Researcher: The target is small ribosomal subunit protein uS19c from Ostreococcus tauri: MARSLKKGPFVADKLMKKIELLHSKGEKTVIQTWSRSSTITPIMIGHTIAVHNGREHIPVFVTDQMVGHKLGEFSPTRTFRGHVKSDKKSKR

The starting antibody Fv, with each chain numbered sequentially, is: VH: QVQLVQSGAEVKKPGASVKVSCKASGYTLTSLYMHWVRQAPGQGLEWIGYILIYYGKPYYNQKFKNRVTMTRDTSTSTAYMELSRLRSEDTAVYYCARAFVDTIVRTYYLDIWGQGTTLTVSS VL: DIQMTQSPSSLSASVGDRVTITCKASQSLLSNGNNWLNWYQQKPGKAPKLLIYAASYLQSGVPSRFSGSGSGTDFTLTISPVQAEDFATYYCQQYLKNPATFGAGTKLELK

Predicted structure:
């Protein structure tokens, strides 16, 4: 609960509304967004956000490790392998 | 290692309020969801809601309408659930449970539970 | 709300038996490539313990004699072989939609 005078990270208004609605209803549907510049925040953890890369929406399952990064970092504009070493099932 | 330790048993009269605490140890409370679930004597489990710890923003089961309030204090790694205007039917064990986000399966689940807090509501 | 129907409500078994518990949801729990269903074990006076998540994934530290299967609306928890410590009540839980809801439980008793 930081009441810092600094402005918080940018999150597009429409994206934030969609996420809050999913929380309220408990739904697990994929949210589409064009907002590559939105910062990943804790409210997004556990949701899948499909981020447009100029050609298509790339689904991104948000984890706590992604907080603070921008959504566009996970929806590259060309083929990019991403984080291929996330292979073990036990994550605690 | 990772533990949720809840406050002790409570006995209350109808119309009163109760506030149950849930203290986390072995991890930082700030980035996860904390759920609350209750179990009436001899019955199954009932979900009350959860709080997004970072913002302190709760999402409640509609059944509890304006009677439940979930809060947290990140400085003490403690989550709280307050239930007001108590009725005898609120007699139950109240559990806190954390949600763990699994990056491989891309889901989340309640992996660590508190020991439970028994609430008895009687005249 | 999504209703969760467990059967049977209770059953008796001997150590070494294979037991099967079923759970039916009033609507499909399959979304975004996952079945949003958990299985819990609860012993008297204790908090629930997670056994299975996402219908079929075994939680860390849970013995491999527990398994989950099913998709959509029909789910099964199997215990084979049953051990002495497995006599408890078992709950399924959907977490696709709020409110998250649980089955009524299945009590596994020693024959």
């Amino acid at each position: 609960m930081a009441r810092s005078l600094k402005k918080g990270p940018f999150v597009a208004d429409k994206l934030m509304k969609k996420i809050e609605l999913l929380h309220s209803k408990g739904e697990k549907t994929v949210i589409q967004t064009w907002s590559r510049s939105s910062t990943i925040t804790p409210i997004m953890i556990g949701h899948t956000i499909a981020v447009h890369n100029g050609r298509e929406h790339i689904p991104v399952f948000v984890t706590d490790q992604m907080v603070g990064h921008k959504l566009g970092e996970f929806s590259p504009t060309r083929t990019f392998r991403g984080h291929v070493k996330s292979d073990k099932k036990s994550k605690r | 290692q990772v533990q949720l330790v809840q406050s002790g048993a409570e006995v209350k009269k109808p119309g009163a309020s109760v506030k149950v605490s849930c203290k986390a140890s072995g991890y930082t409370l700030t980035s996860l969801y904390m759920h609350w679930v209750r179990q009436a004597p001899g019955q199954g489990l009932e979900w009350i809601g959860y709080i997004l710890i970072y913002y302190g923003k709760p999402y409640y089961n509609q059944k509890f309408k304006n009677r439940v309030t979930m809060t947290r204090d990140t400085s003490t790694s403690t989550a709280y659930m307050e239930l007001s205007r108590l009725r005898s039917e609120d007699t139950a064990v109240y559990y806190c449970a954390r949600a763990f986000v699994d990056t491989i399966v891309r889901t989340y689940y309640l992996d660590i539970w508190g020991q439970g807090t028994t609430l008895t509501v009687s005249s | 709300d999504i209703q969760m129907t467990q059967s049977p409500s209770s059953l008796s078994a001997s150590v070494g038996d294979r037991v099967t518990i079923t759970c039916k949801a009033s609507q499909s729990l399959l979304s975004n490539g996952n079945n949003w269903l958990n299985w819990y074990q609860q012993k008297p006076g204790k908090a629930p313990k997670l056994l299975i998540y996402a219908a079929s994934y075994l939680q860390s530290g849970v013995p491999s004699r527990f398994s989950g299967s099913g998709s959509g609306t029909d789910f099964t928890l199997t215990i084979s072989p049953v051990q002495a410590e497995d006599f408890a009540t078992y709950y399924c839980q959907q977490y696709l939609k709020n409110p998250a809801t649980f089955g009524a439980g299945t009590k596994l008793e020693l024959k």

Modeller: However plausible they seem, all the structures and binding effects here are computed, not measured.

Researcher: With H: and L: marking the binder's heavy and light chains, and target residues unprefixed, how does H:Y33N/H:L52P/L:S31A fare?

Modeller: Predicted binding is probably weaker, so the starting design remains the incumbent. Originally, H:Y33 in CDR-H1 rests against H23 and hydrogen-bonds to the I45 backbone, H:L52 in CDR-H2 meets I43, and L:S31 in CDR-L1 grazes K28 and T29. The mutant docks differently: H:N33 bonds to H69 and the Q65 and V67 backbones, H:P52 meets V67, and L:A31 meets F61. Losing two large side chains may undermine the original fit.

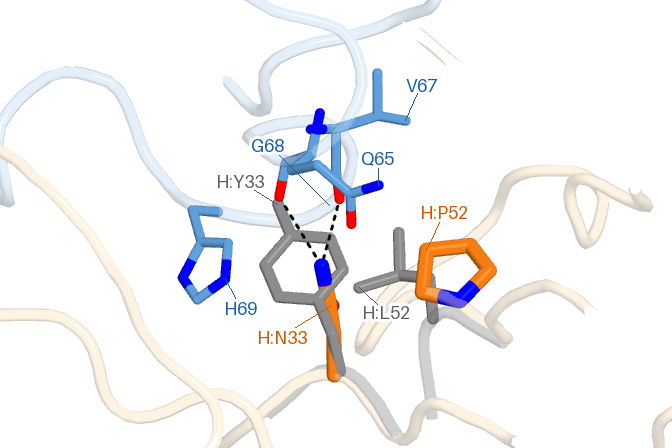
H:Y33N/H:L52P near Q65, V67, G68 and H69, with the old binder overlaid on the new pose, old side chains gray, new ones orange and target residues blue. Throughout, dashed lines are the polar contacts of just the one model drawn; some don't hold up in repeat predictions, and the text doesn't count them.

Researcher: What about H:V101H/H:R106Q/L:L58Q?

Modeller: The predicted effect is negative. In the incumbent's CDR-H3, H:V101 lies against I45 and F61, and H:R106 also leans on F61, while L:L58 has no lasting contact. The mutant cannot be placed reliably. A larger, polar histidine may suit that hydrophobic patch poorly, but its effect is not isolated.

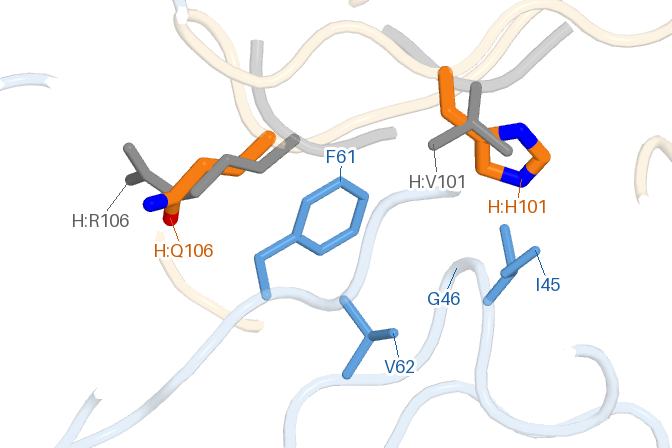
H:V101H/H:R106Q with target residues I45, G46, F61 and V62.

Researcher: And H:L52F/H:T103Y/L:N98L?

Modeller: Predicted affinity is far lower. H:L52 and H:T103 normally sit against I43 and T63, respectively, while L:N98 in CDR-L3 touches K25 and G26 and bonds to the H23 and K25 backbones. No trustworthy pose emerges. The aromatics might crowd their sites, and leucine cannot make asparagine's side-chain hydrogen bond.

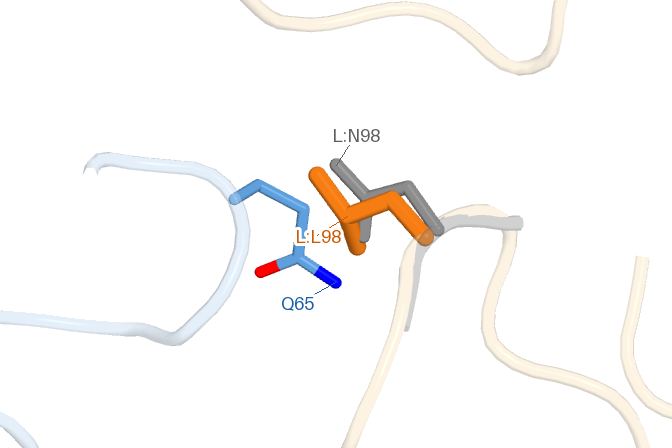
L:N98L near Q65, with the old binder overlaid on the new pose.

Researcher: What does H:T103S/H:R106E/L:Y95R do?

Modeller: Predicted binding is about unchanged, and the incumbent stays. H:S103 still meets T63, and H:E106 still meets F61, suggesting that this contact needs no particular charge. In CDR-L3, L:R95 puts positive charge near K28, and the backbone bonds from L:95 and L:96 to that lysine disappear. New packing on H23, T63 and K89 may compensate.

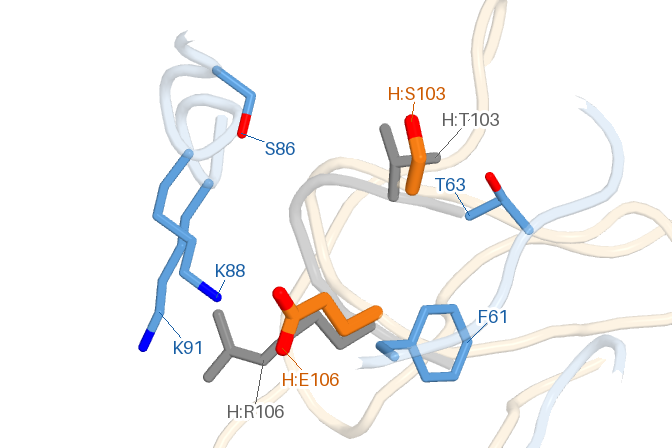
H:R106E/H:T103S with F61, T63, S86, K88 and K91.

Researcher: How does L:L96Y do alone?

Modeller: It scores level with the incumbent and is not kept. Like leucine, tyrosine lies against K28 and bonds to it through the main chain, so the ring seems to add little, despite extra heavy-chain contacts with E20 and D64.

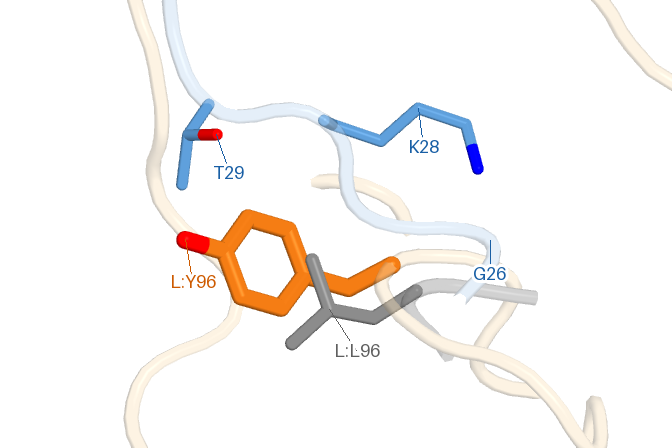
L:L96Y beside G26, K28 and T29.

Researcher: What happens with H:R106P/L:Y95R/L:K97Y?

Modeller: It is computed to be highly unfavorable. The original residues provide packing on F61, a backbone bond to K28 and a glancing approach to K25 through E27, respectively. Their replacements' contacts are uncertain. Since L:Y95R is tolerated in another combination, proline distorting CDR-H3 is plausible, though L:K97Y could also be responsible.

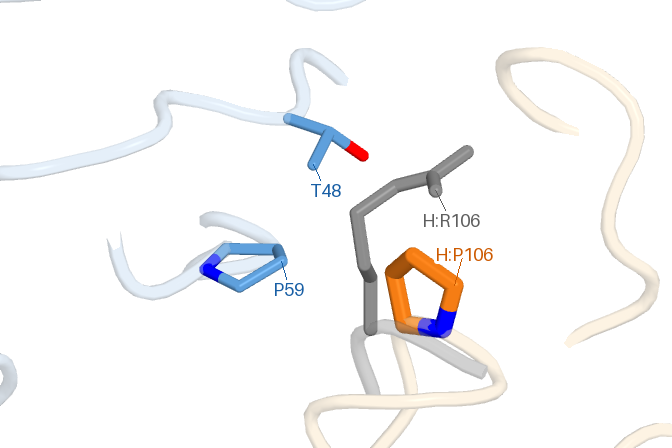
H:R106P near T48 and P59, with the old binder superimposed on the new pose.

Researcher: And H:D102R/H:T103S/L:W36E?

Modeller: Predicted binding is slightly weaker. L:W36 in CDR-L1 lies against K28, whereas glutamate makes no stable contact despite its complementary charge. H:102 stays marginal, and H:S103 only brushes F61 and T63. The binder shifts, reaching A2 but losing the L:L96 contacts with K28 and the L:N32 bond to T48. K28 may be better served here by a ring along its aliphatic stem than by an acid.

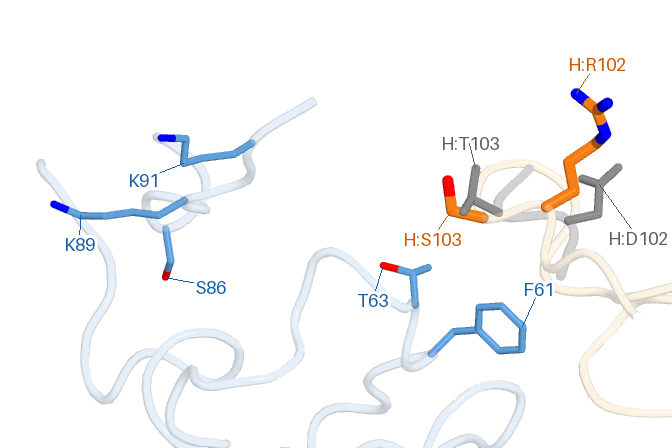
H:T103S/H:D102R with F61, T63, S86, K89 and K91.

Researcher: How about H:S31L/H:R106E/L:S31W?

Modeller: Predicted affinity is slightly higher, making this the incumbent. H:L31 in CDR-H1 reaches P42, where serine had no steady partner. L:W31 turns a faint contact into packing across K28, T29 and V30, and H:E106 keeps F61. Meanwhile, L:N98 trades its bonds to H23 and K25 for a backbone bond to G26. Added nonpolar coverage may explain the gain, though no single mutation can be credited.

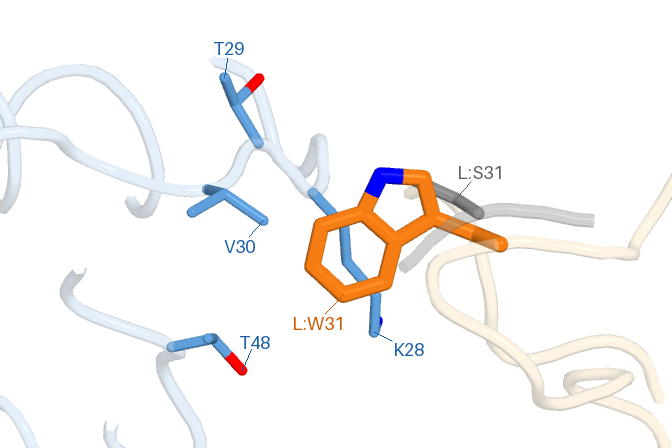
L:S31W with K28, T29, V30 and T48.

Researcher: What does L:L96Y do on this background?

Modeller: The predicted effect is probably negative, so leucine stays. Tyrosine retains both the backbone bond and the packing with K28, but H:Y108 no longer rests on K28, nor L:W31 on V30. The bulkier residue may disturb its neighbors enough to outweigh new CDR-H1 contacts.

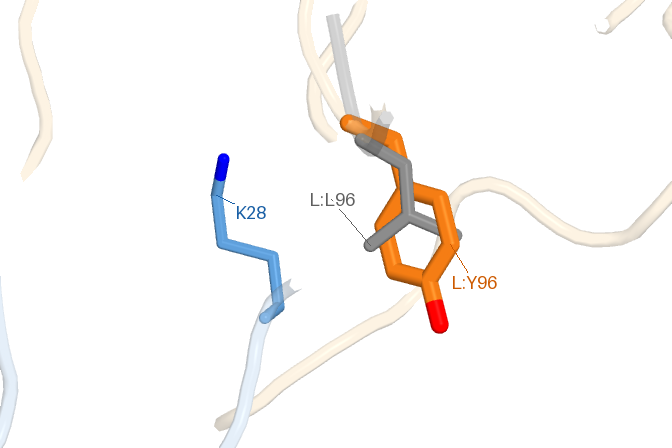
L:L96Y beside target residue K28.

Researcher: And H:T103P?

Modeller: Predicted binding is stronger, and the mutation is carried forward. Threonine sits against T63 while proline only skims it, so contacts do not explain the gain. Proline restricts the backbone and might hold CDR-H3 in a shape suited to binding.

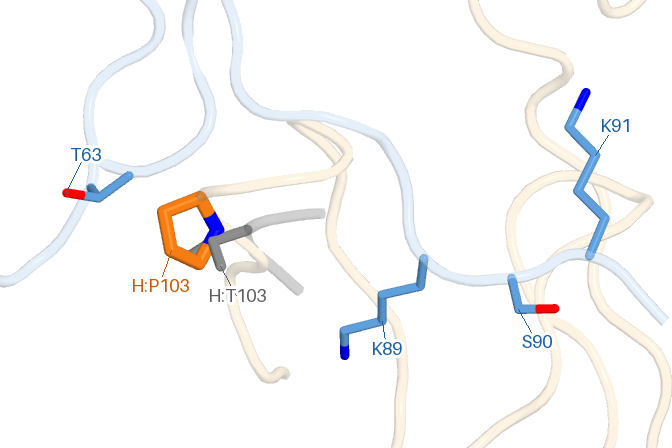
H:T103P with T63, K89, S90 and K91.

Researcher: What comes of H:Y54V/H:Y59Q/L:Y57W?

Modeller: That mutant scores far below the incumbent. It removes two CDR-H2 rings, H:Y54 on P42 and H:Y59 on H23 and S24, while L:Y57 in CDR-L2 has no persistent contact in the incumbent. The new placement is unreliable, but lost aromatic coverage of these helical residues is a reasonable suspect.

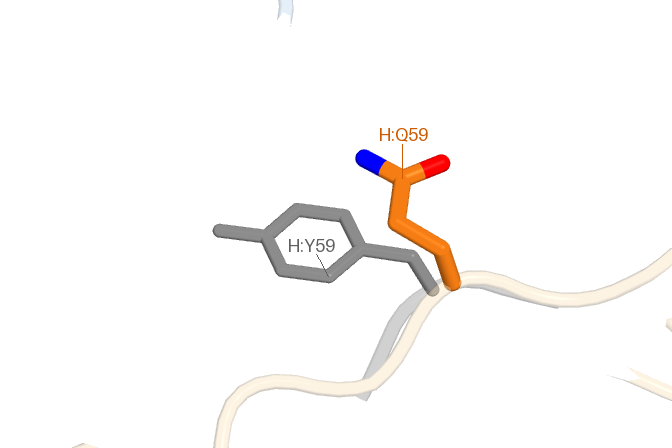
H:Y59Q, with the old binder overlaid on the new pose and no target residue near enough to draw.

Researcher: How does H:L31S/H:E106R/L:W31E compare?

Modeller: Predicted affinity is lower, and the incumbent holds. The two heavy-chain positions return to their starting residues yet still meet P42 and F61. L:E31 touches only K28, giving up tryptophan's coverage of T29 and V30 without forming a salt bridge. Elsewhere, H:K57 loses its salt bridge with E20, although H:I104 gains contact with K88 and K89. Again an acid seems a poor substitute for a broad ring beside K28, but the reversions may contribute too.

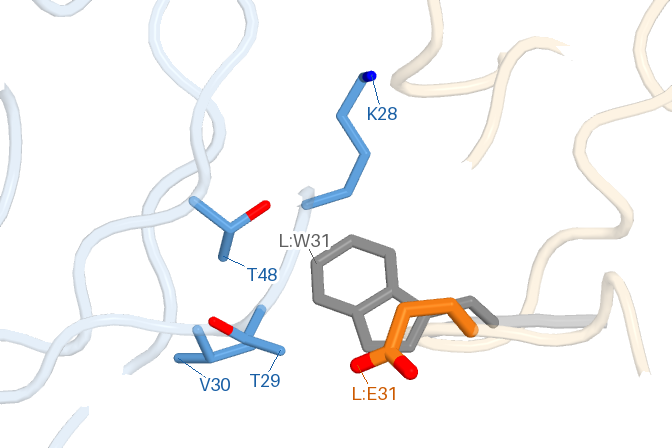
L:W31E with K28, T29, V30 and T48.

Researcher: What about L:Y57W by itself?

Modeller: The predicted effect is about neutral, and it is not adopted. Neither ring engages the target steadily, and elsewhere CDR-H1 gains packing on D64 while losing it on I45. This points toward H:Y54V/H:Y59Q as the cause of the large loss when all three come together, without separating those two.

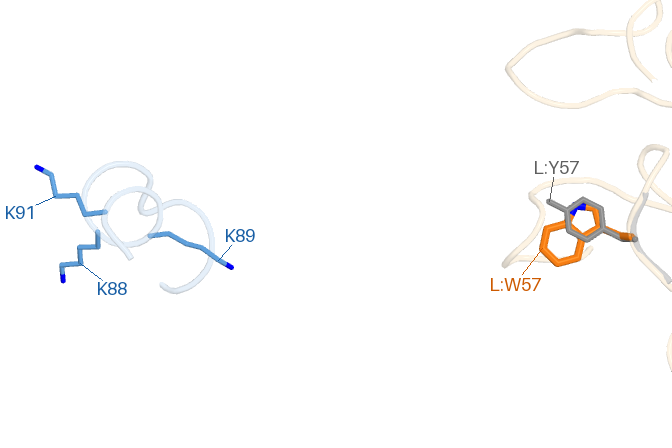
L:Y57W with target residues K88, K89 and K91.

Researcher: And H:I104T/L:Y57I/L:N98T?

Modeller: Predicted affinity is much the same, so the incumbent remains. H:I104 only grazes K88 and K89, and threonine likewise grazes K88. L:57 still has no regular partner. L:T98 keeps asparagine's packing and backbone bond with G26, which may explain why the swap is tolerated: a bond between main chains needs no particular side chain. Contacts gained by H:L32 and H:K57 may offset those lost by H:Y55 and H:Y59.

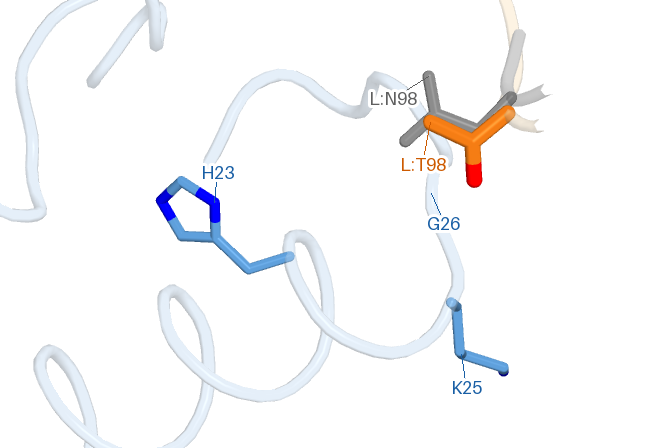
L:N98T beside H23, K25 and G26.

Researcher: What does H:L32S/H:I53P/H:P58A do?

Modeller: It is computed to be favorable and becomes the incumbent. H:L32 in CDR-H1 merely brushes D64, H:I53 and H:P58 in CDR-H2 have no lasting target contact, and none of the replacements has one. The only new contact is H:I104 against K89, so the interface offers little explanation. All three sit next to binding residues, and together they might change how the loops present those neighbors.

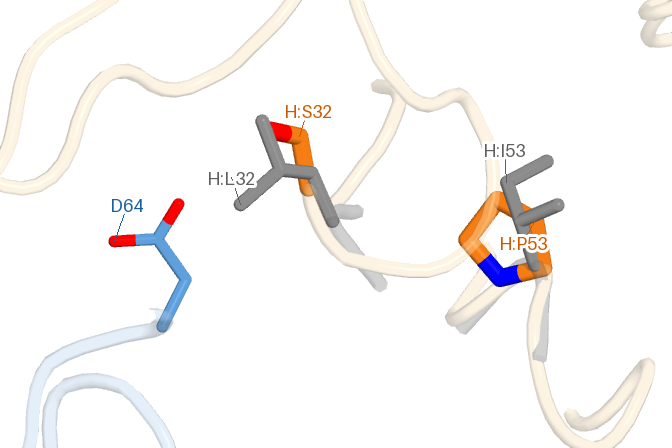
H:L32S/H:I53P with target residue D64.

Researcher: How does L:L30I/L:L96Y/L:A100Y fare?

Modeller: Predicted binding is weaker, and none of these is kept. L:30 has no steady contact before or after. In CDR-L3, L:Y96 retains the backbone bond to K28 but loses leucine's packing there, and L:Y100 just reaches G26, where alanine had no partner. H:E106 gains a salt bridge with K89, but H:Y33 no longer rests on I45, nor H:Y50 on H23. Two extra rings may crowd the loop and unsettle the fit.

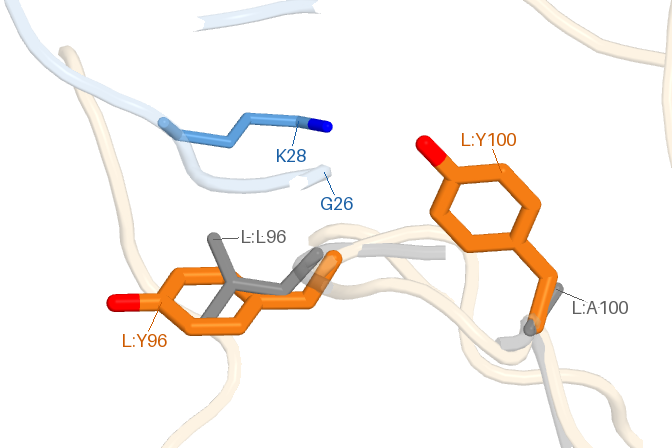
L:L96Y/L:A100Y with G26 and K28.

Researcher: Which design is best overall?

Modeller: The one carrying H:S31L/H:L32S/H:I53P/H:P58A/H:T103P/H:R106E/L:S31W. Its predicted binding is far stronger than the starting design's, with moderate confidence in the modelled interface. Its sequence is: VH: QVQLVQSGAEVKKPGASVKVSCKASGYTLTLSYMHWVRQAPGQGLEWIGYILPYYGKAYYNQKFKNRVTMTRDTSTSTAYMELSRLRSEDTAVYYCARAFVDPIVETYYLDIWGQGTTLTVSS VL: DIQMTQSPSSLSASVGDRVTITCKASQSLLWNGNNWLNWYQQKPGKAPKLLIYAASYLQSGVPSRFSGSGSGTDFTLTISPVQAEDFATYYCQQYLKNPATFGAGTKLELK

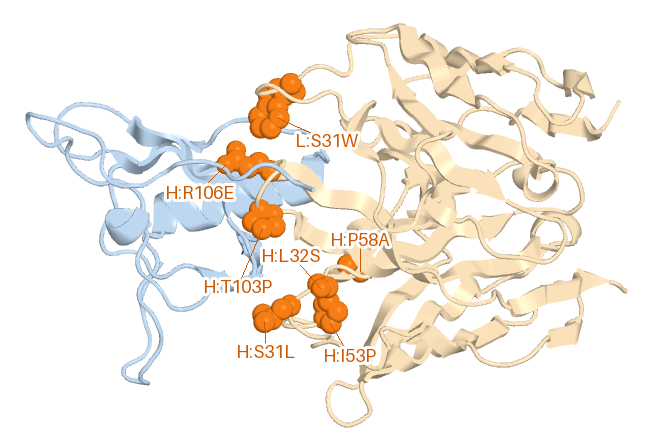
The whole final complex, with the target pale blue, the binder pale orange and side chains that differ from the start as orange spheres.

Researcher: What does this target want from a binder?

Modeller: The predictions favor aromatic and nonpolar coverage of three areas. On the helical residues, H:Y33, H:Y50 and H:Y59 surround H23, with H:K57 pairing with E20, while H:L31, H:L52, H:Y54 and H:Y55 cover the P42 and I43 patch. Over I45, F61 and T63, they favor compact, hydrophobic H:V101, while either glutamate or arginine at H:106 can lie on F61. Around K28, they favor the rings of L:W31, L:W36 and H:Y108 plus leucine at L:96, with CDR-L3 backbone bonds to K28 and G26.

Loop shape also seems to matter. Proline at H:103 is the one gain traced to a single mutation, and H:L32S/H:I53P/H:P58A helps as a group without steady contacts of its own.

The predictions disfavor mutants that remove the tyrosines at H:33 or at H:54 and H:59, swap either tryptophan beside K28 for an acid, or put histidine at H:101 or proline at H:106, though each of those comes with other mutations. Nor is added bulk enough: H:L52F/H:T103Y/L:N98L scores far below its incumbent, and no mutant with tyrosine at L:96 scores above its own.